# Exploring a minibinder's interface with a Bifidobacterium N-acetyltransferase

The surface in question belongs to an N-acetyltransferase from Bifidobacterium. It includes an exposed strand edge, an acidic loop, and neighboring helices that mix hydrophobic side chains with arginines. A 69-residue minibinder covers it with two strands and two helices.

Target sequence: MPQRNTSQNGHTFWPITHNASVMAGGATADLTPRTFDQRRAWVESHTPPYGVFVVESEDGSIIGFGALSVFYDRAGYDGVTDLAYYIDPAWQGRGVGTFMLDRLLTEALARHMRKACGIIFADNAGSIALMHRFGFTQFGLMPAAATDSTGTMRDMSYWYLDL

Starting binder: MYIPFRDVDKPDDVPVVPNLEKRKEASEEEKKKIIKELKKKRKEKYGDLSFLELLLLFFEKNLNPDPDQ

This is the structural model for those sequences.
């Protein structure tokens, strides 16, 4: 069972705030529940070379997902991907996130993408450690860039890797 | 424990099946056996739902507020 967010009437980044959490653009700051149709549309919007991927456990359940999403919707940014991944809280801390990031980068290379970006809360030590481990370079810090579910403004850090 | 990786758009193509404890990928022979057993278990648990539908269930469980809890 995924760990429940203890915040009242919402969540601080619904289960994605754990160590090695999801590095998702809009999804990490998404404070509103989304419908099946909205999530389906998000998945289906990933046309080649972009894509969505999953990891399963031995019982057939999905335990994590990853995505190669559009970084910025302008033709000059074609081939730059915004990485996202999310691991079920019950599976965090077991190396799944490291594996997922490795596979996402492998896929990005195979798809001939030019750069991968990570956009993560500046205080997310686990994701920052992964950025360093995989050789990403921080290229930005936006103070008070996003509001979490408690109303607190959070700093966002921006990372890239040349592919 | 094996954790197969898949592209949602290519559900029958499993490029890698790592073992979390061993930190090694399954051989092609091991991969075939693992995938066969996994398909059986998945059908028992979820019937004929597609990977997209399974992912949407994962999103509902993990990325939305808990509607039942």

All structures here, and all verdicts on whether binding rises, falls or holds, come from computation rather than measurement. Each trial makes one substitution in the current lead, the best design so far, beginning with the starting binder.

## Trial 1: F5H

Binder Phe5, on the first strand, lies against target Phe53, Phe99, Met100, Arg103 and Glu107. Which binds more strongly, F5H or the current lead?

Prediction: The current lead, by a wide margin.

The binder adopts a different pose, with His5 only grazing target Ala84, Tyr85 and Asn124. The smaller, more polar histidine probably cannot replace a phenyl ring in this largely hydrophobic site. Phe5 stays.

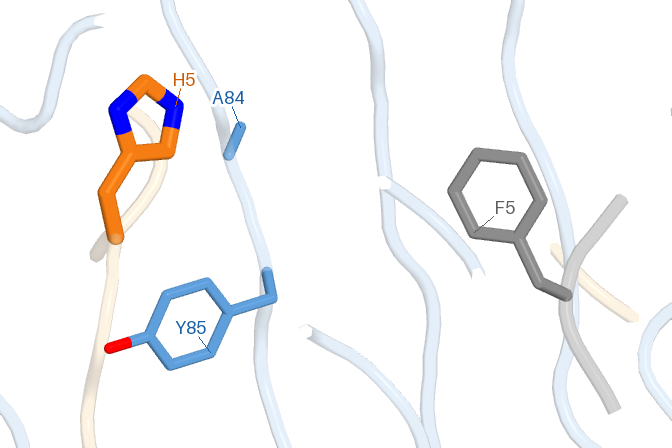
F5H, with the old binder laid onto the new pose, showing the old side chain in gray, the new one in orange and target Ala84 and Tyr85 in blue. Each close-up shows one of several predicted models, with close polar atoms joined by dashes; some don't hold up in repeat predictions, and the text doesn't count them.

## Trial 2: P4D

Binder Pro4 rests against target Glu56, and their backbones share a hydrogen bond. In which direction does P4D push binding?

Prediction: Sharply downward.

No reliable pose emerges, so there are no new contacts to interpret. One plausible cause is repulsion between the aspartate and Glu56, just where the strands pair. The substitution is dropped.

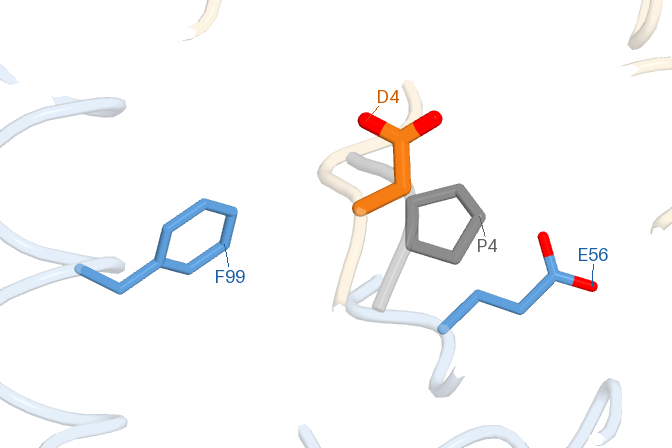
P4D, shown with target Glu56 and Phe99.

## Trial 3: F58N

On the binder's second helix, Phe58 spans target Ile62, Ile63, Gly64, Phe65, Tyr86 and Asp88. In brief, what is the consequence of F58N for binding?

Prediction: A steep decline.

Asn58 reaches only Ile62, touching it and hydrogen bonding to its backbone. The pose shifts, and binder Lys61 loses its salt bridge to target Asp88. A small amide seems unable to cover the broad surface that the ring occupies, and the lead keeps Phe58.

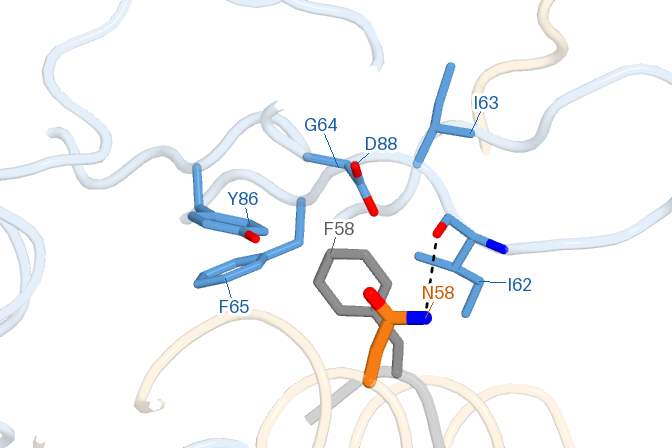
F58N among target Ile62, Ile63, Gly64, Phe65, Tyr86 and Asp88.

## Trial 4: V16D

Val16, on the binder's second strand, touches target Phe99 and Arg103. Is V16D or the current lead the stronger binder?

Prediction: Neither; they look equivalent.

Asp16 forms a salt bridge with Arg103, but gives up Phe99 and sits near the negative charge of target Glu107. The gain and the costs may cancel. Val16 remains.

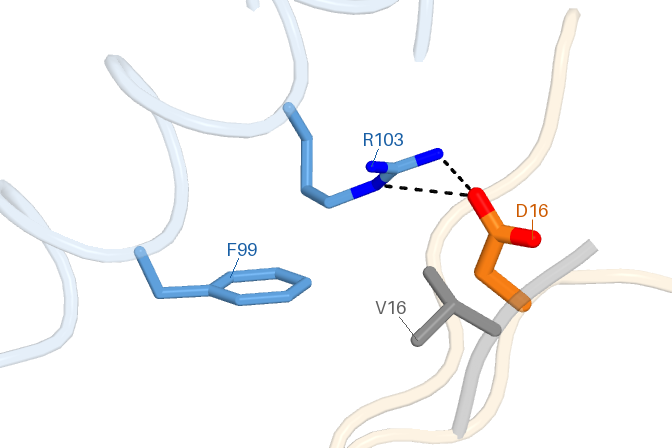
V16D beside target Phe99 and Arg103.

## Trial 5: N64D

In the binder's tail, Asn64 touches target Pro33 and Arg34 and hydrogen bonds to Arg39 and the Arg34 backbone. Which way does N64D move binding?

Prediction: Nowhere; it stays put.

Asp64 merely brushes Arg39, and binder Pro65 lets go of Pro33. The lost contacts probably contribute little, as is common where water competes for hydrogen bonds. The lead is unchanged.

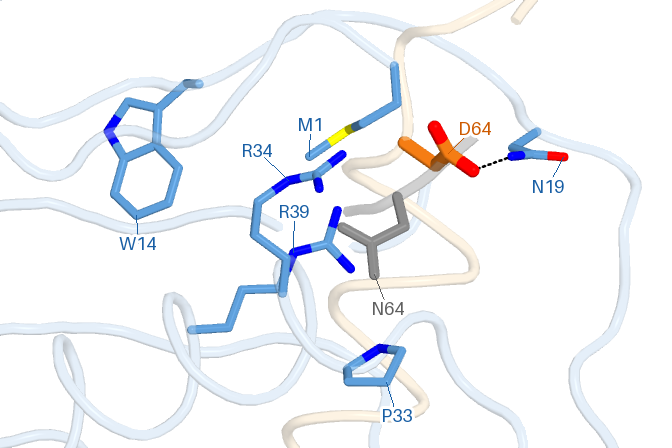
N64D, with target residues including Pro33, Arg34 and Arg39.

## Trial 6: L38K

Leu38, on the binder's first helix, leans on Glu58 in the target's acidic loop. How would you sum up the effect of L38K on binding?

Prediction: A large decline.

The variant has no dependable pose. Lysine looks like a natural partner for an acidic loop, and the contacts do not explain the result. The substitution is set aside.

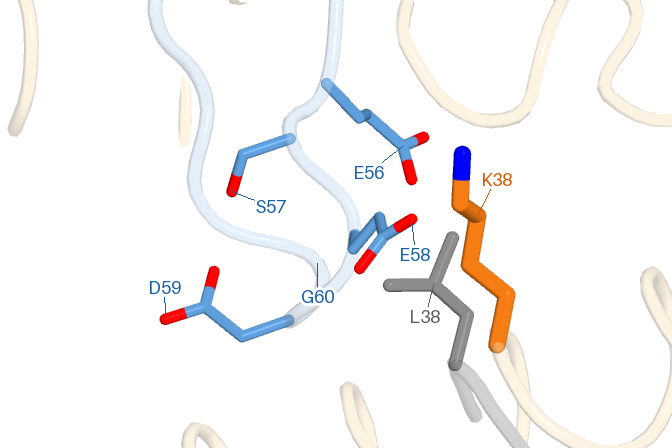
L38K and the target stretch from Glu56 to Gly60.

## Trial 7: L52D

Binder Leu52, early in the second helix, contacts target Val43. Which holds the target more tightly, L52D or the current lead?

Prediction: The current lead.

Asp52 finds no steady partner, and nearby packing rearranges: binder Phe51 and Leu55 take up target Ile62 as Leu54 leaves it, while binder Phe58 loses target Phe65. A charge beside this hydrophobic face may disturb how the helix sits. Leu52 is retained.

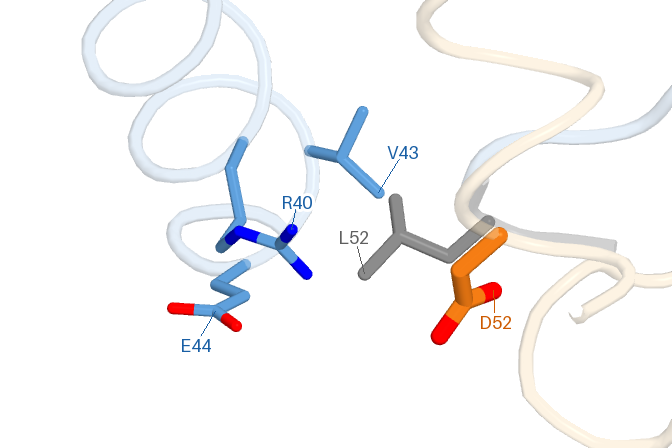
L52D, shown with target Arg40, Val43 and Glu44.

## Trial 8: P18Y

Pro18, on the binder's second strand, sits against target Phe99. In which direction does P18Y send binding?

Prediction: Upward.

Tyr18 meets the same Phe99, while binder Phe5 gains contact with target Val55. An aromatic ring probably offers Phe99 more surface, and tyrosine generally suits a strand better than proline does. This variant becomes the current lead.

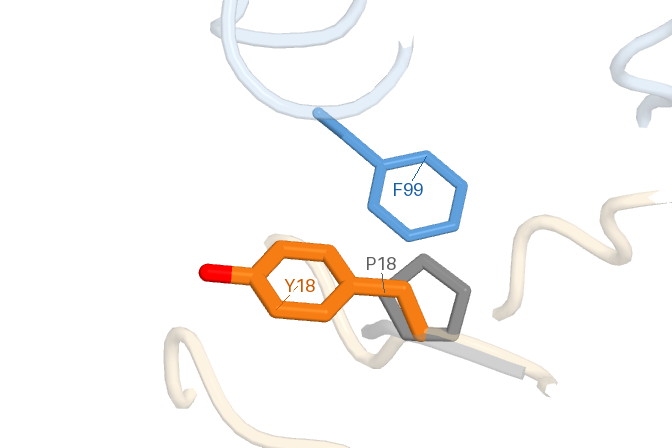
P18Y next to target Phe99.

## Trial 9: R6Y

Binder Arg6, on the first strand, pairs its backbone with target Val54 and makes a salt bridge to Glu56. What verdict describes the effect of R6Y on binding?

Prediction: Improvement.

Tyr6 keeps the backbone pairing, lies against Val54 and Glu56, and hydrogen bonds to Glu56. Binder Leu38 and Arg42 also settle against that glutamate. Packing combined with a hydrogen bond appears to be worth more here than the salt bridge. The current lead now carries R6Y+P18Y.

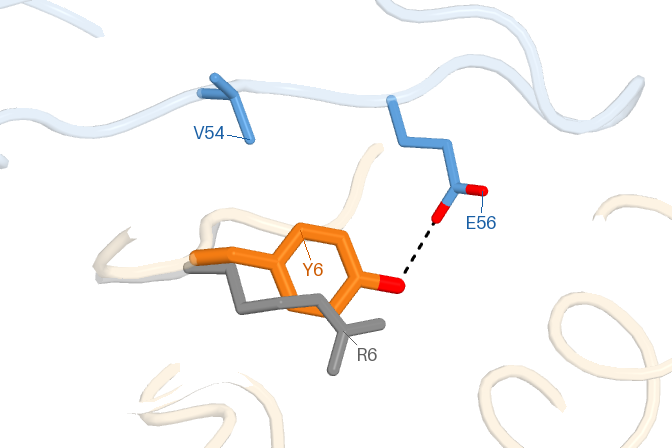
R6Y alongside target Val54 and Glu56.

## Trial 10: L38K

In this lead, binder Leu38 touches both target Glu56 and Glu58. Ranked against it, does L38K bind more strongly or less?

Prediction: Neither; the two are about level.

Lys38 keeps the Glu56 contact, forms a salt bridge with Glu58 and hydrogen bonds to the backbone of target Ser57, while binder Lys41 loses a hydrogen bond to the Glu58 backbone. The contrast with trial 6 suggests that R6Y+P18Y makes the interface more tolerant, though neither substitution can be singled out. Leu38 stays.

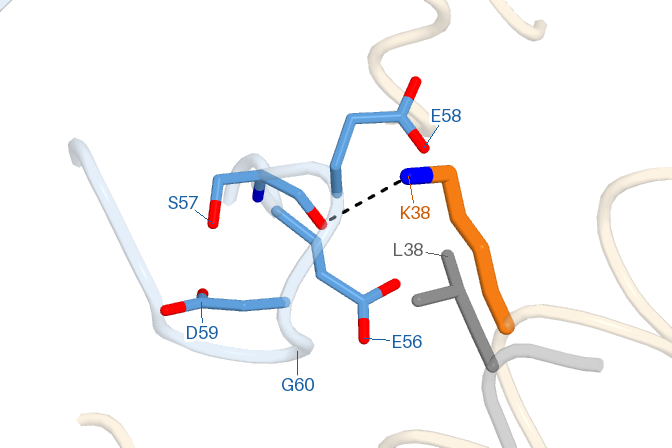
L38K with target Glu56, Ser57, Glu58, Asp59 and Gly60.

## Trial 11: P4A

Binder Pro4 still touches target Glu56 and pairs with its backbone. Where does P4A take binding?

Prediction: Higher.

Ala4 gives up the packing but preserves the backbone bond, and binder Tyr2 gains a backbone-to-backbone hydrogen bond with target Glu58. Removing the proline ring may let the strands pair further, without the negative charge that aspartate brings in trial 2. The current lead becomes P4A+R6Y+P18Y.

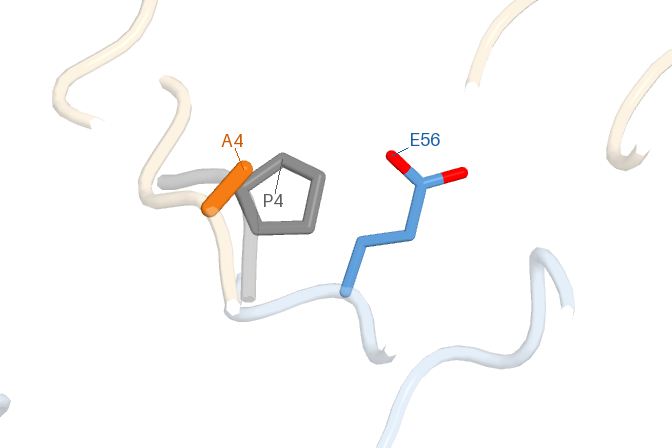
P4A beside target Glu56.

## Trial 12: L54G

Leu54, on the binder's second helix, rests on target Ile62. What does L54G mean for binding?

Prediction: Decline.

Gly54 hardly reaches Ile62, and binder Lys45 trades its salt bridge with target Asp59 for contacts with Gly60 and Ser61. Glycine removes a hydrophobic side chain and tends to loosen helices, and either effect could be responsible. The lead keeps Leu54.

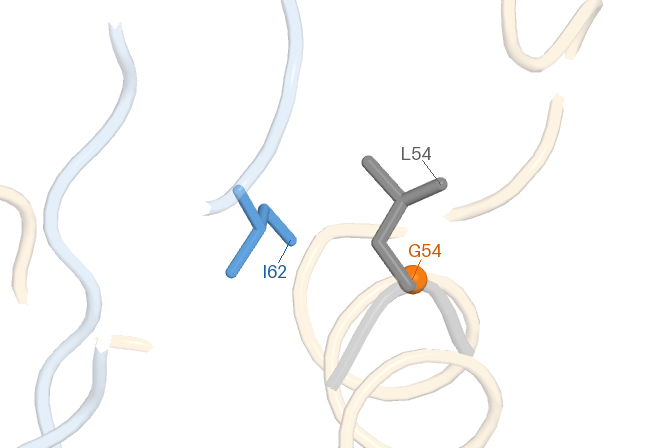
L54G, shown with target Ile62.

## Trial 13: L52A

Binder Leu52 now contacts target Arg40 as well as Val43. Which binds better, L52A or the current lead?

Prediction: They look much the same.

Ala52 makes no lasting contact, and binder Phe59 also loses Val43. Leucine's bulk thus seems dispensable, which points to aspartate's charge or its poor fit in helices as the trouble in trial 7, although the lead has changed since. L52A is not carried forward.

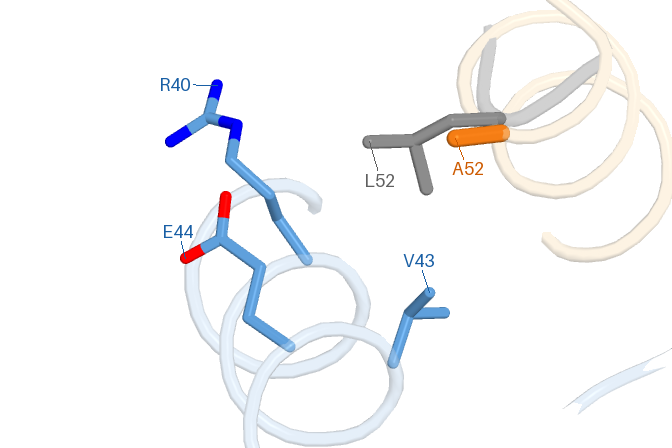
L52A, shown with target Arg40, Val43 and Glu44.

## Trial 14: N64W

Binder Asn64 hydrogen bonds to target Arg39 and the backbone of Arg34. Does N64W push binding up or down?

Prediction: Neither; it holds about steady.

Trp64 loses both bonds and only skims Arg39. With a small acid and a large aromatic both tolerated, this tail position probably bears little of the load. The lead stands.

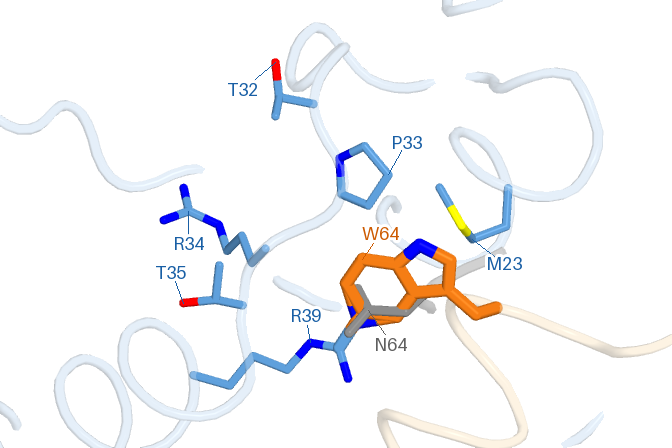
N64W, with target residues including Pro33, Arg34 and Arg39.

## Trial 15: K45T

Lys45, on the binder's first helix, forms a salt bridge with target Asp59 and a hydrogen bond with Ser61. Put briefly, what change in binding follows from K45T?

Prediction: Essentially none.

The shorter Thr45 makes only glancing contact with Asp59. Lysine's polar bonds may do little more than repay the cost of fixing a flexible side chain and taking it out of water. Lys45 remains.

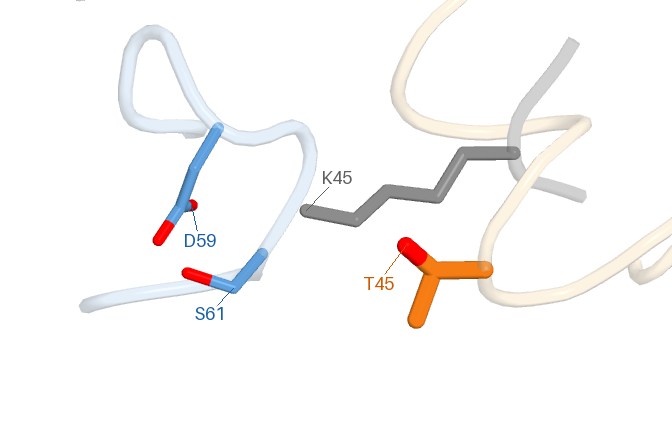
K45T near target Asp59 and Ser61.

## Trial 16: K41N

One helical turn earlier, binder Lys41 lies against target Asp59. Between K41N and the current lead, which binds more strongly?

Prediction: Neither has a clear edge.

Asn41 still touches Asp59 and adds a hydrogen bond to the backbone of target Glu58, while binder Met1 loses its Glu58 contact. A positive charge seems optional here, even beside an acidic loop. The lead is unchanged.

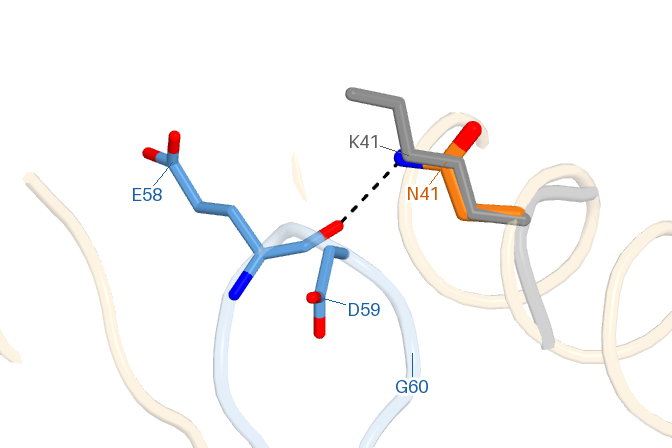
K41N beside target Glu58, Asp59 and Gly60.

## Trial 17: L63K

Leu63 ends the binder's second helix, touching target Arg39, Phe65 and Tyr86. In which direction does L63K shift binding?

Prediction: It stays about where it is.

Lys63 has no consistent target contact, and binder Phe59 loses target Val43. These losses do not explain the even result, though a lysine at the end of a helix may simply turn toward water. Leu63 is kept.

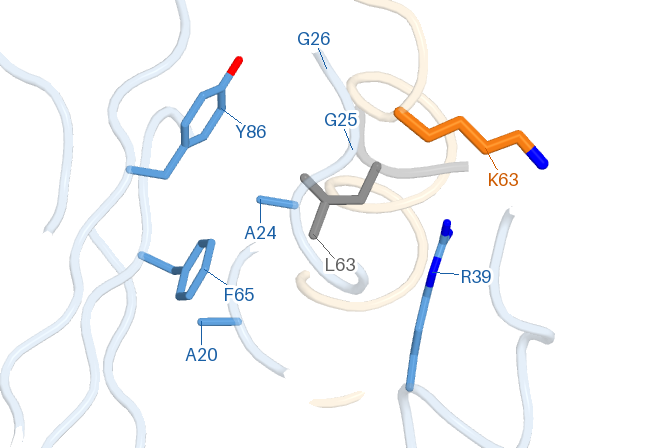
L63K, with target residues including Arg39, Phe65 and Tyr86.

## Trial 18: I3V

Ile3, on the binder's first strand, nestles among target Val55, Val96 and Phe99. What effect does I3V have on binding?

Prediction: None.

Val3 holds on to Val55 and Phe99 but no longer reaches Val96. Valine is also branched, hydrophobic and at home in a strand, which probably preserves what matters. The lead retains Ile3.

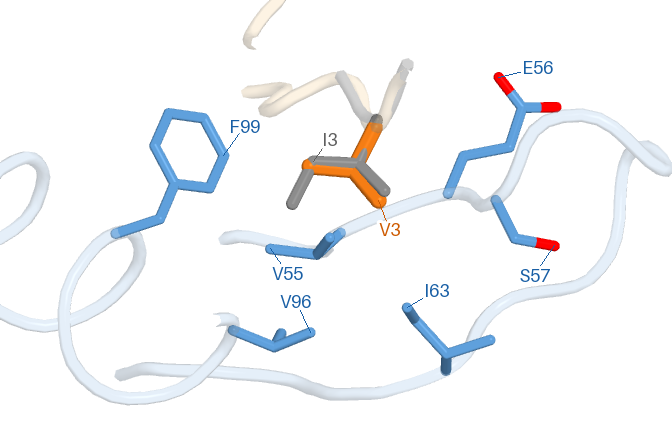
I3V, with target residues including Val55, Val96 and Phe99.

## Trial 19: Y6W

Binder Tyr6 pairs with the backbone of target Val54, lies against Val54 and Glu56, and hydrogen bonds to Glu56. Which is the stronger binder, Y6W or the current lead?

Prediction: Neither; they appear evenly matched.

Trp6 keeps the backbone pairing, the Val54 packing and a hydrogen bond to Glu56. Both side chains combine an aromatic ring with a hydrogen bond donor, which likely lets them do the same job. Tyr6 stays.

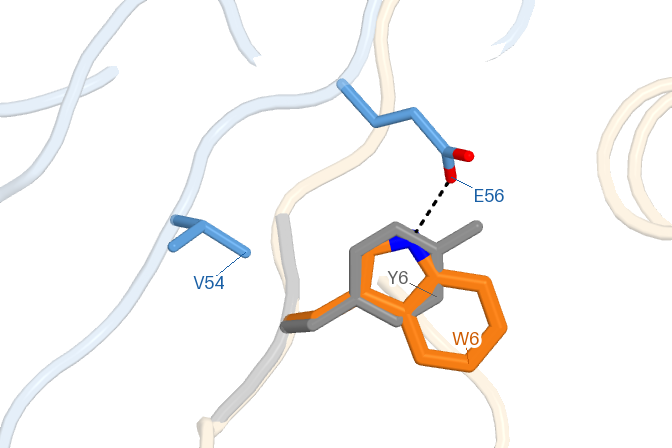
Y6W alongside target Val54 and Glu56.

## The best design

The best design in the series is P4A+R6Y+P18Y. It is predicted to bind far better than the starting binder, and its interface is modelled with confidence.

Final sequence: MYIAFYDVDKPDDVPVVYNLEKRKEASEEEKKKIIKELKKKRKEKYGDLSFLELLLLFFEKNLNPDPDQ

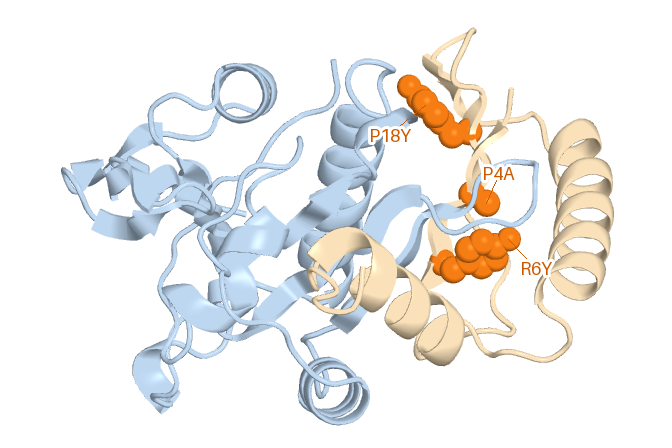
The whole final complex, with the target in pale blue, the binder in pale orange and the side chains of P4A+R6Y+P18Y as orange spheres.

## What this target wants from a binder

The predictions favor a binder strand paired with the target's backbone from Val52 to Glu58, supported by aromatic side chains. Binder Phe5, against target Phe53 and Phe99, and binder Phe58, across target Ile62 to Phe65 and Tyr86, appear to be anchors. Position 6 does well with an aromatic hydrogen bond donor, tyrosine or tryptophan, facing target Val54 and Glu56. Alanine at position 4 and tyrosine at 18 are both favored over proline. Leucine at 54 covers target Ile62, and either isoleucine or valine serves at 3.

The predictions argue against smaller polar residues at binder positions 5 and 58, aspartate at 4 or 52, and glycine at 54. Leucine is the safer choice at 38, where lysine ranges from very costly to neutral depending on the rest of the binder. Positions 16, 41, 45, 63 and 64 tolerate the substitutions tried. Overall, predicted binding gains more from strand pairing and aromatic packing than from added salt bridges.